Researcher: An exposed isoleucine, in a greasy patch of strands edged with charged residues, marks this site on the target, a polymer-forming cytoskeletal protein.

The target sequence is: MAIFNKGGISPTSSSSSETTVISSGARIEGKFYFASMLHVDGELSGIIHSESIVVIGKNGNLKGELQADKIVVNGCFEGQLEANSLEILAGGVVNGDISTQKISIENGGRFNGTSKIKEDTIKLIENNNEE

The starting design, a 70-residue minibinder, is: GLDAEWERVKAEFRKGRRELAQGKSPDEVKNPMGEMGSLHRRFKAIDPAKAKAVLEFFDEHYKAFIRRQQ

In silico complex, binder last:
């Protein structure tokens, strides 16, 4: 049994280790907010909001409503997903409705459902490229 | 500062990628993924262009660190 300051809670540089990990075997349901990176290797369901990156690992299963800036799917997602960028890796599966500005699917990734381009409030970004 | 931290994290990513390519197991290599997410969030508040650059770098390098668990 982990004794305190070793294992996963180790007193490493805490300010730079802001990844939340849902470990394999966990099953959690609810409404969640994550300030930084979320990595899912277990089962997470409900309404999930991240300010940054969400990675659904190979054994991860996420269901419900997911919003983040970047989402990587190596396991399974089902429901409604909104992101600026979505990547589905080989073996990853997305079932449902997605709204993204950019999507990339590796050979062997799967998407079943509807896809819409996220209406871009950042269209005023400097695409002009003038010097 | 945050920019110096960003340079260090990029170097750690590149080093980790080389170590993985040389055959080290993911458990033997420092994984800077969480630091990348933290940098992205922190840059969003003060330098959106840099926040975008962080995500672009993430996109380029993260796959080597995804725990596929073979």
């Amino acid at each position: 049994m982990a004794i305190f300051n070793k294992g996963g809670i180790s007193p490493t540089s805490s300010s730079s280790s802001e990844t939340t990990v849902i470990s394999s075997g966990a099953r959690i349901e609810g409404k969640f907010y994550f300030a930084s990176m979320l990595h899912v290797d277990g089962e997470l369901s409900g309404i999930i909001h991240s300010e940054s990156i969400v990675v659904i690992g190979k054994n991860g299963n996420l269901k419900g409503e997911l919003q983040a800036d970047k989402i990587v799917v190596n396991g399974c997602f089902e429901g409604q997903l909104e992101a600026n960028s979505l990547e589905i890796l080989a073996g990853g599966v997305v079932n449902g409705d997605i709204s993204t500005q950019k999507i990339s699917i590796e050979n062997g990734g799967r998407f079943n459902g509807t896809s819409k381009i996220k209406e871009d409030t950042i269209k005023l970004i400097e695409n002009n490229n003038e010097e | 500062g945050l920019d110096a931290e960003w340079e260090r994290v990029k170097a750690e990513f590149r080093k980790g990628r080389r170590e993985l390519a040389q055959g080290k197991s993911p458990d033997e290599v420092k994984n800077p993924m969480g630091e990348m997410g933290s940098l992205h969030r922190r840059f969003k508040a003060i330098d959106p262009a840099k926040a975008k650059a962080v995500l672009e770098f993430f996109d380029e390098h993260y796959k080597a660190f995804i725990r596929r668990q073979q």

How do they meet?

Modeller: All structures and binding outcomes here are computed by a prediction model, so they are presumably reasonable guesses, not measured results. The binder's second helix lies against target A35, M37, E51, S52 and D69. Its third covers that isoleucine, I53, and reaches target K70, V72 and E87.

Researcher: What happens with the binder mutations E to Y at position 5 and F to Y at position 58?

Modeller: E5 only grazes target S16, while F58 rests on target I53. This design is less likely to bind, by the model. Y5 finds no lasting partner, and Y58 touches target M37, I53 and K70. A hydroxyl may be costly to bury there, though neither mutation is tested alone.

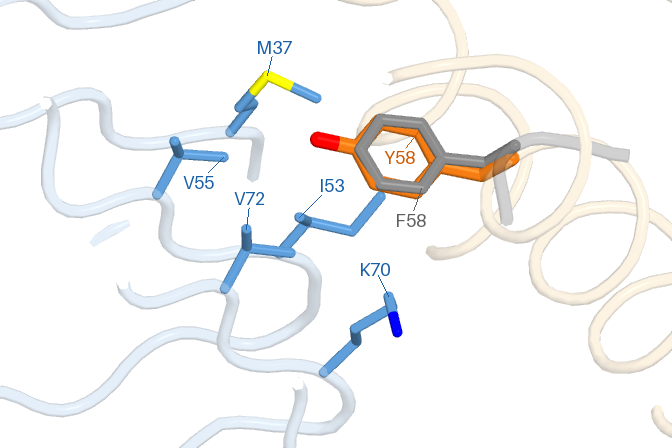
F to Y at position 58 near target M37, I53 and K70, with the old side chain gray, the new one orange and target residues blue. Dashes in these pictures mark polar contacts in a single prediction; the text goes by what most predictions agree on, which may be fewer bonds.

Researcher: And H to Y at position 40 with L to M at position 55?

Modeller: H40 lies against target S52 and D69, hydrogen bonding to S52, and L55 sits on target I53. The model finds this design far more likely to bind, so it becomes the working design. Y40 hydrogen bonds to D69 instead, and M55 spans target I53 and K70. The binder shifts, adding hydrogen bonds from its S38, R67 and Q69 to target E18, N74 and K58, respectively. The longer side chains may seat it better, but either could be responsible.

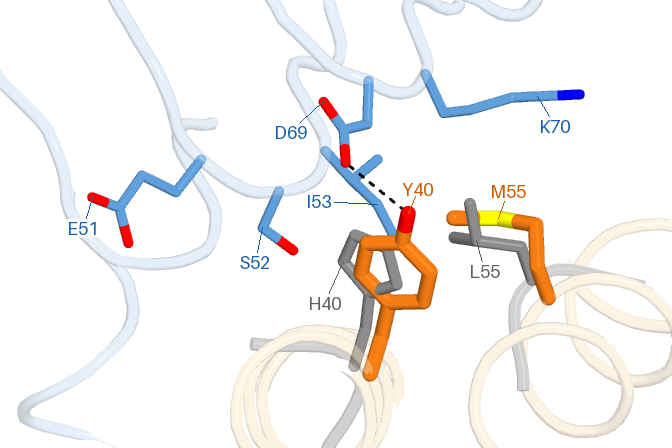
H to Y at position 40 and L to M at position 55, beside target S52, I53, D69 and K70.

Researcher: What about M to Q at position 33 with Y to H at position 40?

Modeller: M33 leans on target M37, and Y40 on target S52 and D69. Predicted binding becomes far less likely. Q33 still touches M37, and H40 hydrogen bonds to both S52 and D69, but the binder moves and loses its hydrogen bonds from R67 and Q69. The smaller ring or the more polar glutamine could be the cause.

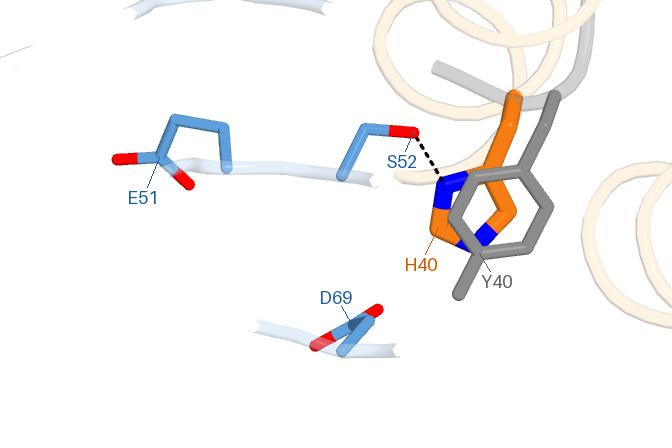
Y to H at position 40, with target E51, S52 and D69.

Researcher: How does Y to H at position 62 fare?

Modeller: Y62 covers target V72 and hydrogen bonds to target E87. By the model, the design is much less likely to bind. H62 keeps both contacts, yet the binder shifts, its tail loses links to target K58, N74 and E106, and its D59 comes near the like-charged E87. Perhaps a shorter ring reaches E87 only by drawing the helix into a poorer position.

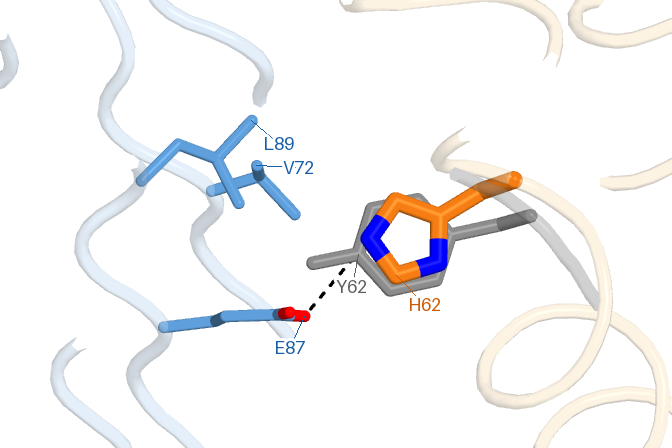
Y to H at position 62, among target V72, E87 and L89.

Researcher: Take G to M at position 34 with R to N at position 41.

Modeller: G34 skims target T19 and M37. R41 rests on target A35 and E51, hydrogen bonding to the A35 backbone and target S36. This design comes out far less likely to bind in the prediction. M34 gains packing and a backbone hydrogen bond with T19, but N41 hardly reaches the target, and binder S38 loses its bond to target E18 as the pose changes. Added bulk, lost arginine contacts or both may explain it.

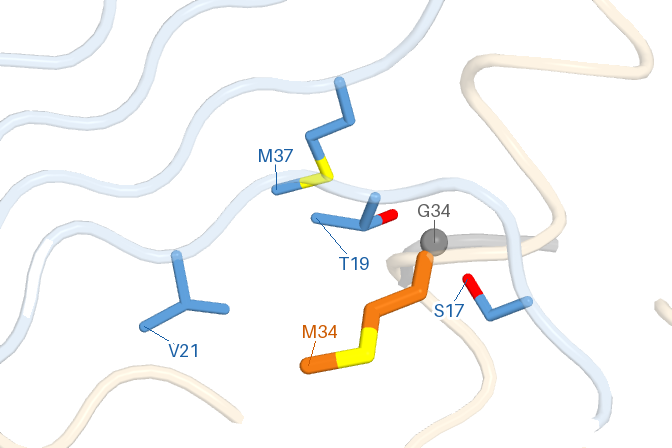
G to M at position 34, near target S17, T19 and M37.

Researcher: What of Y to H at position 40 with R to A at position 68?

Modeller: Y40 hydrogen bonds to target D69. R68 makes a backbone hydrogen bond with target K58 and a salt bridge with target E106. The model rates binding far less likely. H40 bonds to target S52 and D69, A68 has no stable contact, and binder R67 takes over E106 in a shifted pose. This pair alone cannot separate the two effects.

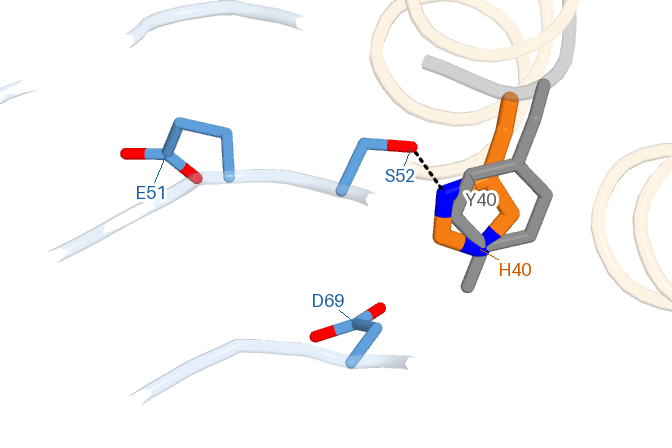
Y to H at position 40, facing target E51, S52 and D69.

Researcher: And S to A at position 38 with M to E at position 55?

Modeller: S38 hydrogen bonds to target E18, and M55 lies across target I53 and K70. Binding is far less likely, by the model, which cannot place this binder reliably. A charge against the greasy I53 is a plausible cause, as is the missing serine hydroxyl.

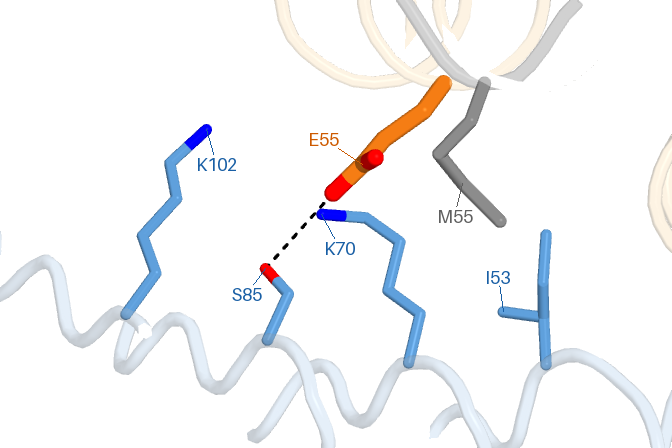
M to E at position 55, with target I53 and K70.

Researcher: What does P to A at position 26 do?

Modeller: P26 is in a binder loop with no regular target contact. The predicted chance of binding is about the same, and the working design keeps proline. A26 also stays clear of the target. Binder Q69 loses its hydrogen bond to target K58, which suggests that bond is dispensable.

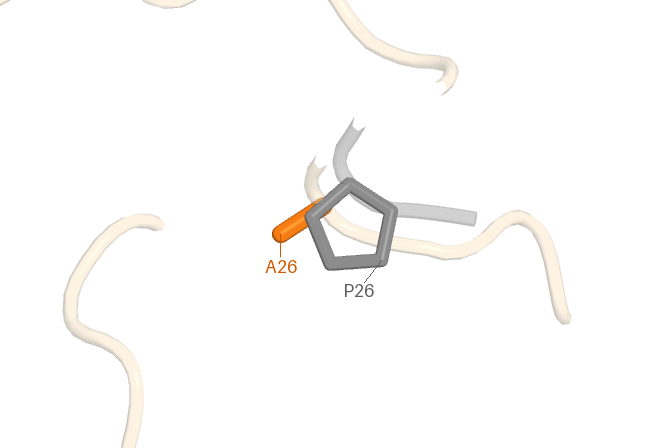
P to A at position 26, with no target residue close enough to draw.

Researcher: And R to A at position 68 by itself?

Modeller: R68 engages target K58 and E106. The model finds this design about as likely to bind, and it is not carried forward. A68 gives up both contacts, but binder R67 picks up E106, perhaps compensating. That points to H40 as the trouble when the two are paired.

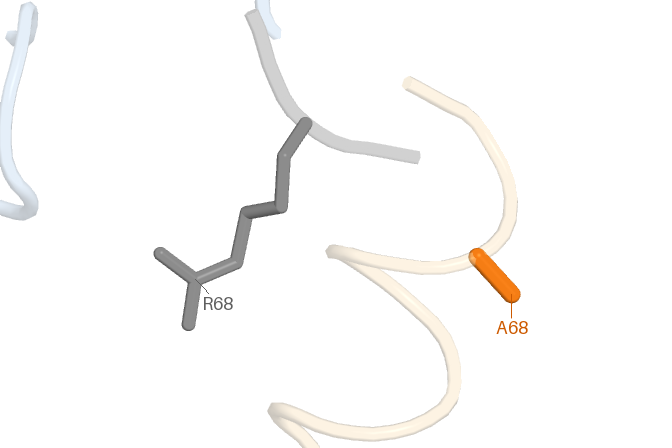
R to A at position 68, with the old binder laid onto the new pose and no target residue near enough to draw.

Researcher: How about E to Q at position 35 with M to N at position 55?

Modeller: Binder E35 has no consistent partner, while M55 covers target I53 and K70. The design is much less likely to bind, by the model, and no trustworthy arrangement emerges. Both polar replacements of M55 end this way, suggesting a need for a hydrophobic side chain, although each comes with another mutation.

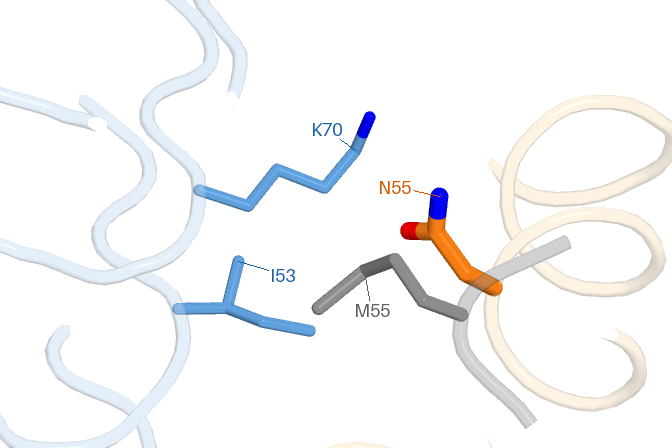
M to N at position 55, beside target I53 and K70.

Researcher: Consider Y to F at position 62 with I to A at position 66.

Modeller: Y62 contacts target V72 and E87, and I66 brushes target V55, N74 and L89. The modelled likelihood of binding falls sharply. F62 lies against V72, E87 and L89 but cannot hydrogen bond to E87, and binder D59 again nears that acid. A66 makes only glancing contact. The lost hydroxyl may matter, but so may the trimmed isoleucine.

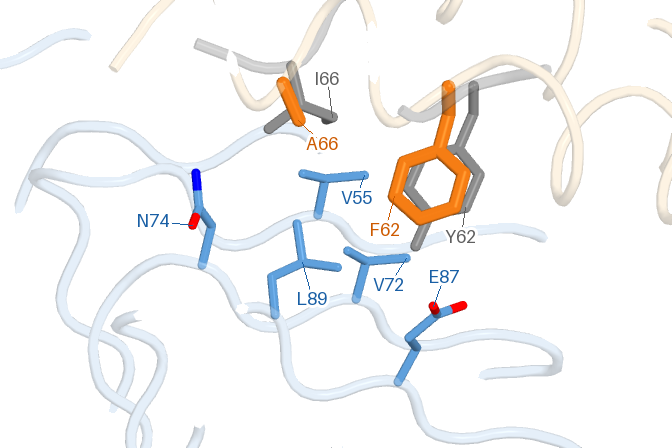
Y to F at position 62 and I to A at position 66, with target V72, N74, E87 and L89.

Researcher: What about P to A at position 26 with Y to H at position 40?

Modeller: P26 is off the interface, and Y40 sits on target S52 and D69. Together the mutations leave the design far less likely to bind, by the model. A26 remains unengaged, H40 hydrogen bonds to both target residues, and binder Q69 leaves target K58. Since A26 alone changes little, histidine is the probable cause. Tyrosine's size and reach seem to count for more than an extra hydrogen bond.

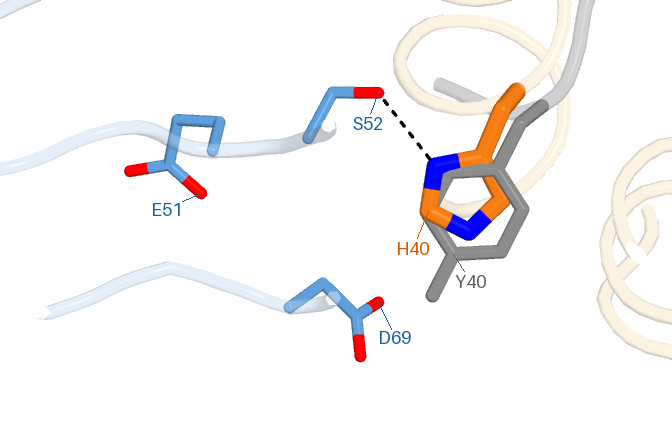
Y to H at position 40, alongside target E51, S52 and D69.

Researcher: And G to S at position 37?

Modeller: Binder G37 makes a backbone hydrogen bond to target S52. With serine, the model judges binding more likely, and the mutation joins Y40 and M55 in the working design. S37 keeps that bond, adds others to S52 and the backbone of target M37, and nestles against M37 and target I53. It appears to fill a small gap while satisfying the polar groups around it.

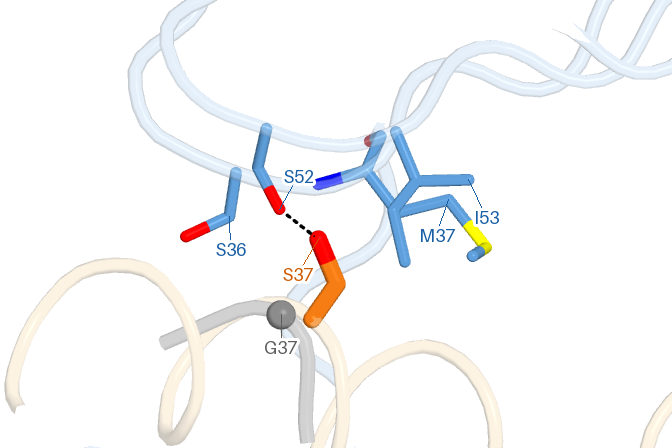
G to S at position 37, among target S36, M37, S52 and I53.

Researcher: What follows from S to H at position 37?

Modeller: S37 is tucked against target M37, S52 and I53. Histidine makes predicted binding far less likely. There is no dependable pose to read contacts from, but the ring is presumably too large for a space that suits serine.

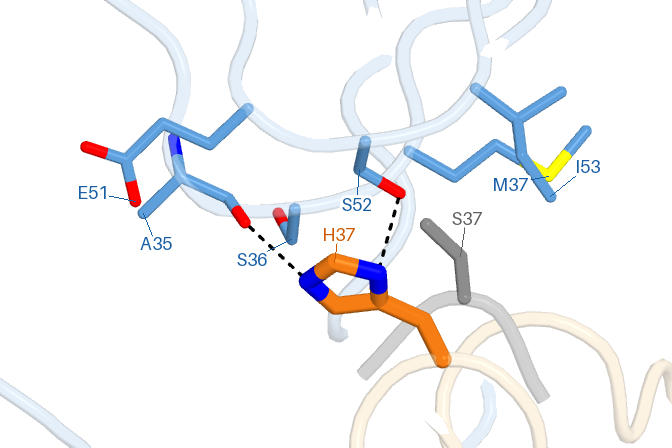
S to H at position 37, near target M37, S52 and I53.

Researcher: How does Y to H at position 62 fare with S37 present?

Modeller: Y62 now touches target K70 as well as V72 and E87. This design is far less likely to bind, according to the model. H62 retains V72 and the hydrogen bond to E87 but not K70. Binder D59 approaches E87, and binder I66 loses target L89. Again, the shorter ring seems to seat the helix poorly.

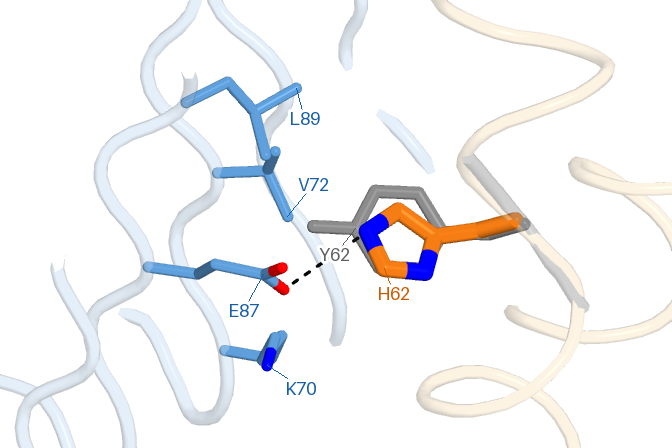
Y to H at position 62, with target K70, V72, E87 and L89.

Researcher: And Y to H at position 62 with Q to S at position 69?

Modeller: Y62 has those same partners, and binder Q69 rests on target K58. The computed chance of binding drops steeply. H62 holds target V72 and E87, binder D59 nears E87, and S69 scarcely reaches K58. Histidine alone gives a large drop, so serine need not be contributing.

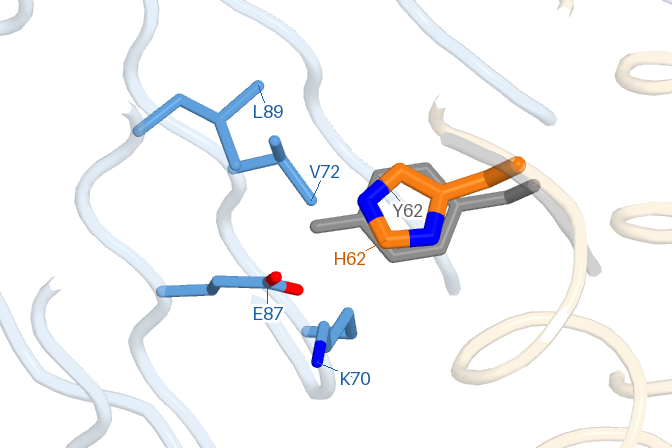
Y to H at position 62, beside target K70, V72 and E87.

Researcher: What about Y to H at position 40 with Y to H at position 62?

Modeller: The tyrosines hydrogen bond to target D69 and E87, respectively. By the model, this design is less likely to bind. H40 bonds to target S52 instead, while H62 keeps E87 and loses target K70. The drop is milder than with H62 alone, which the contacts do not explain.

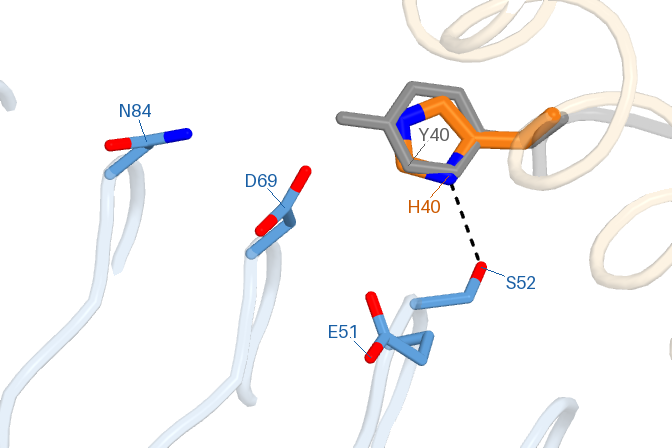
Y to H at position 40, near target E51, S52, D69 and N84.

Researcher: What does K to R at position 15 do?

Modeller: K15, on the binder's first helix, has no persistent target contact. Predicted binding is about as likely as before, and lysine stays. R15 makes no lasting contact either, so the swap probably just preserves a charge away from the interface.

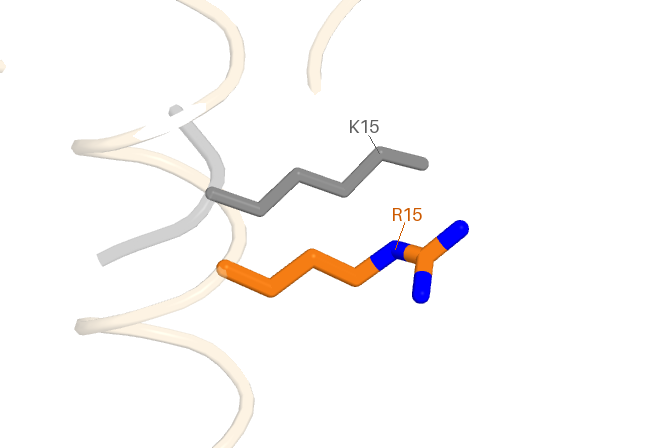
K to R at position 15, with no target residue close enough to show.

Researcher: And G to V at position 34?

Modeller: G34 lightly touches target S16, E18, T19 and M37. The model rates this design far less likely to bind. V34 presses on target S17, E18 and T19, while binder D59 stops packing against target K70. As with methionine here, added contact brings no predicted benefit, possibly because a bulky side chain hinders the helix's close approach.

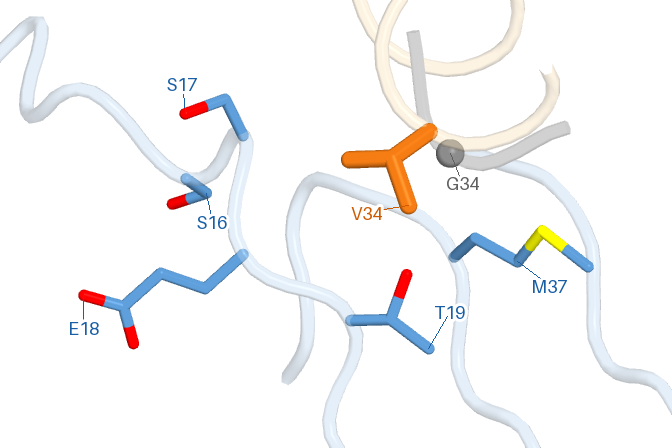
G to V at position 34, next to target S17, E18 and T19.

Researcher: Which design comes out best overall?

Modeller: The one carrying G to S at position 37, H to Y at position 40 and L to M at position 55. By the model, it is far more likely to bind than the start, and its interface is predicted with confidence.

Its sequence is: GLDAEWERVKAEFRKGRRELAQGKSPDEVKNPMGEMSSLYRRFKAIDPAKAKAVMEFFDEHYKAFIRRQQ

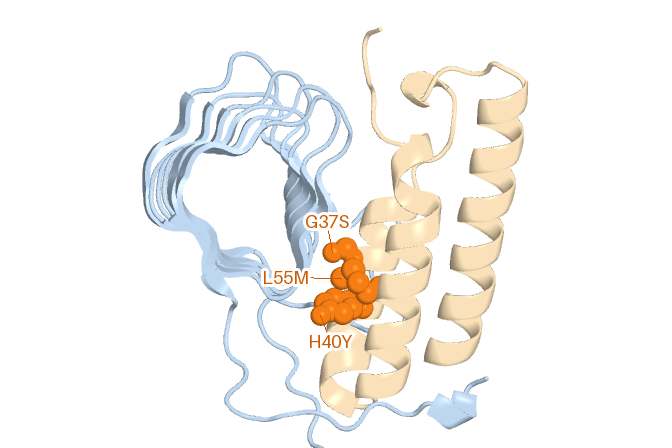
The whole final complex, with the target pale blue, the binder pale orange and the side chains that differ from the start as orange spheres.

Researcher: So what does this target want from a binder?

Modeller: On the binder's second helix, the predictions favor a small hydrogen-bonding serine at 37, between target M37 and S52, and tyrosine at 40, reaching target D69. On the third, they favor hydrophobic side chains over target I53, here M55 and F58, though neither is varied alone. They also favor tyrosine at 62, covering target V72 and bonding to target E87.

Around that core, binder R41 hydrogen bonds to the target backbone, and binder K44, D59 and K63 meet opposite charges, although their individual worth is untested. The substitutions tried at binder positions 15, 26 and 68 matter little. The predictions argue against bulk at binder positions 34 and 37, histidine in place of either interface tyrosine and, more tentatively, a polar or charged side chain at 55.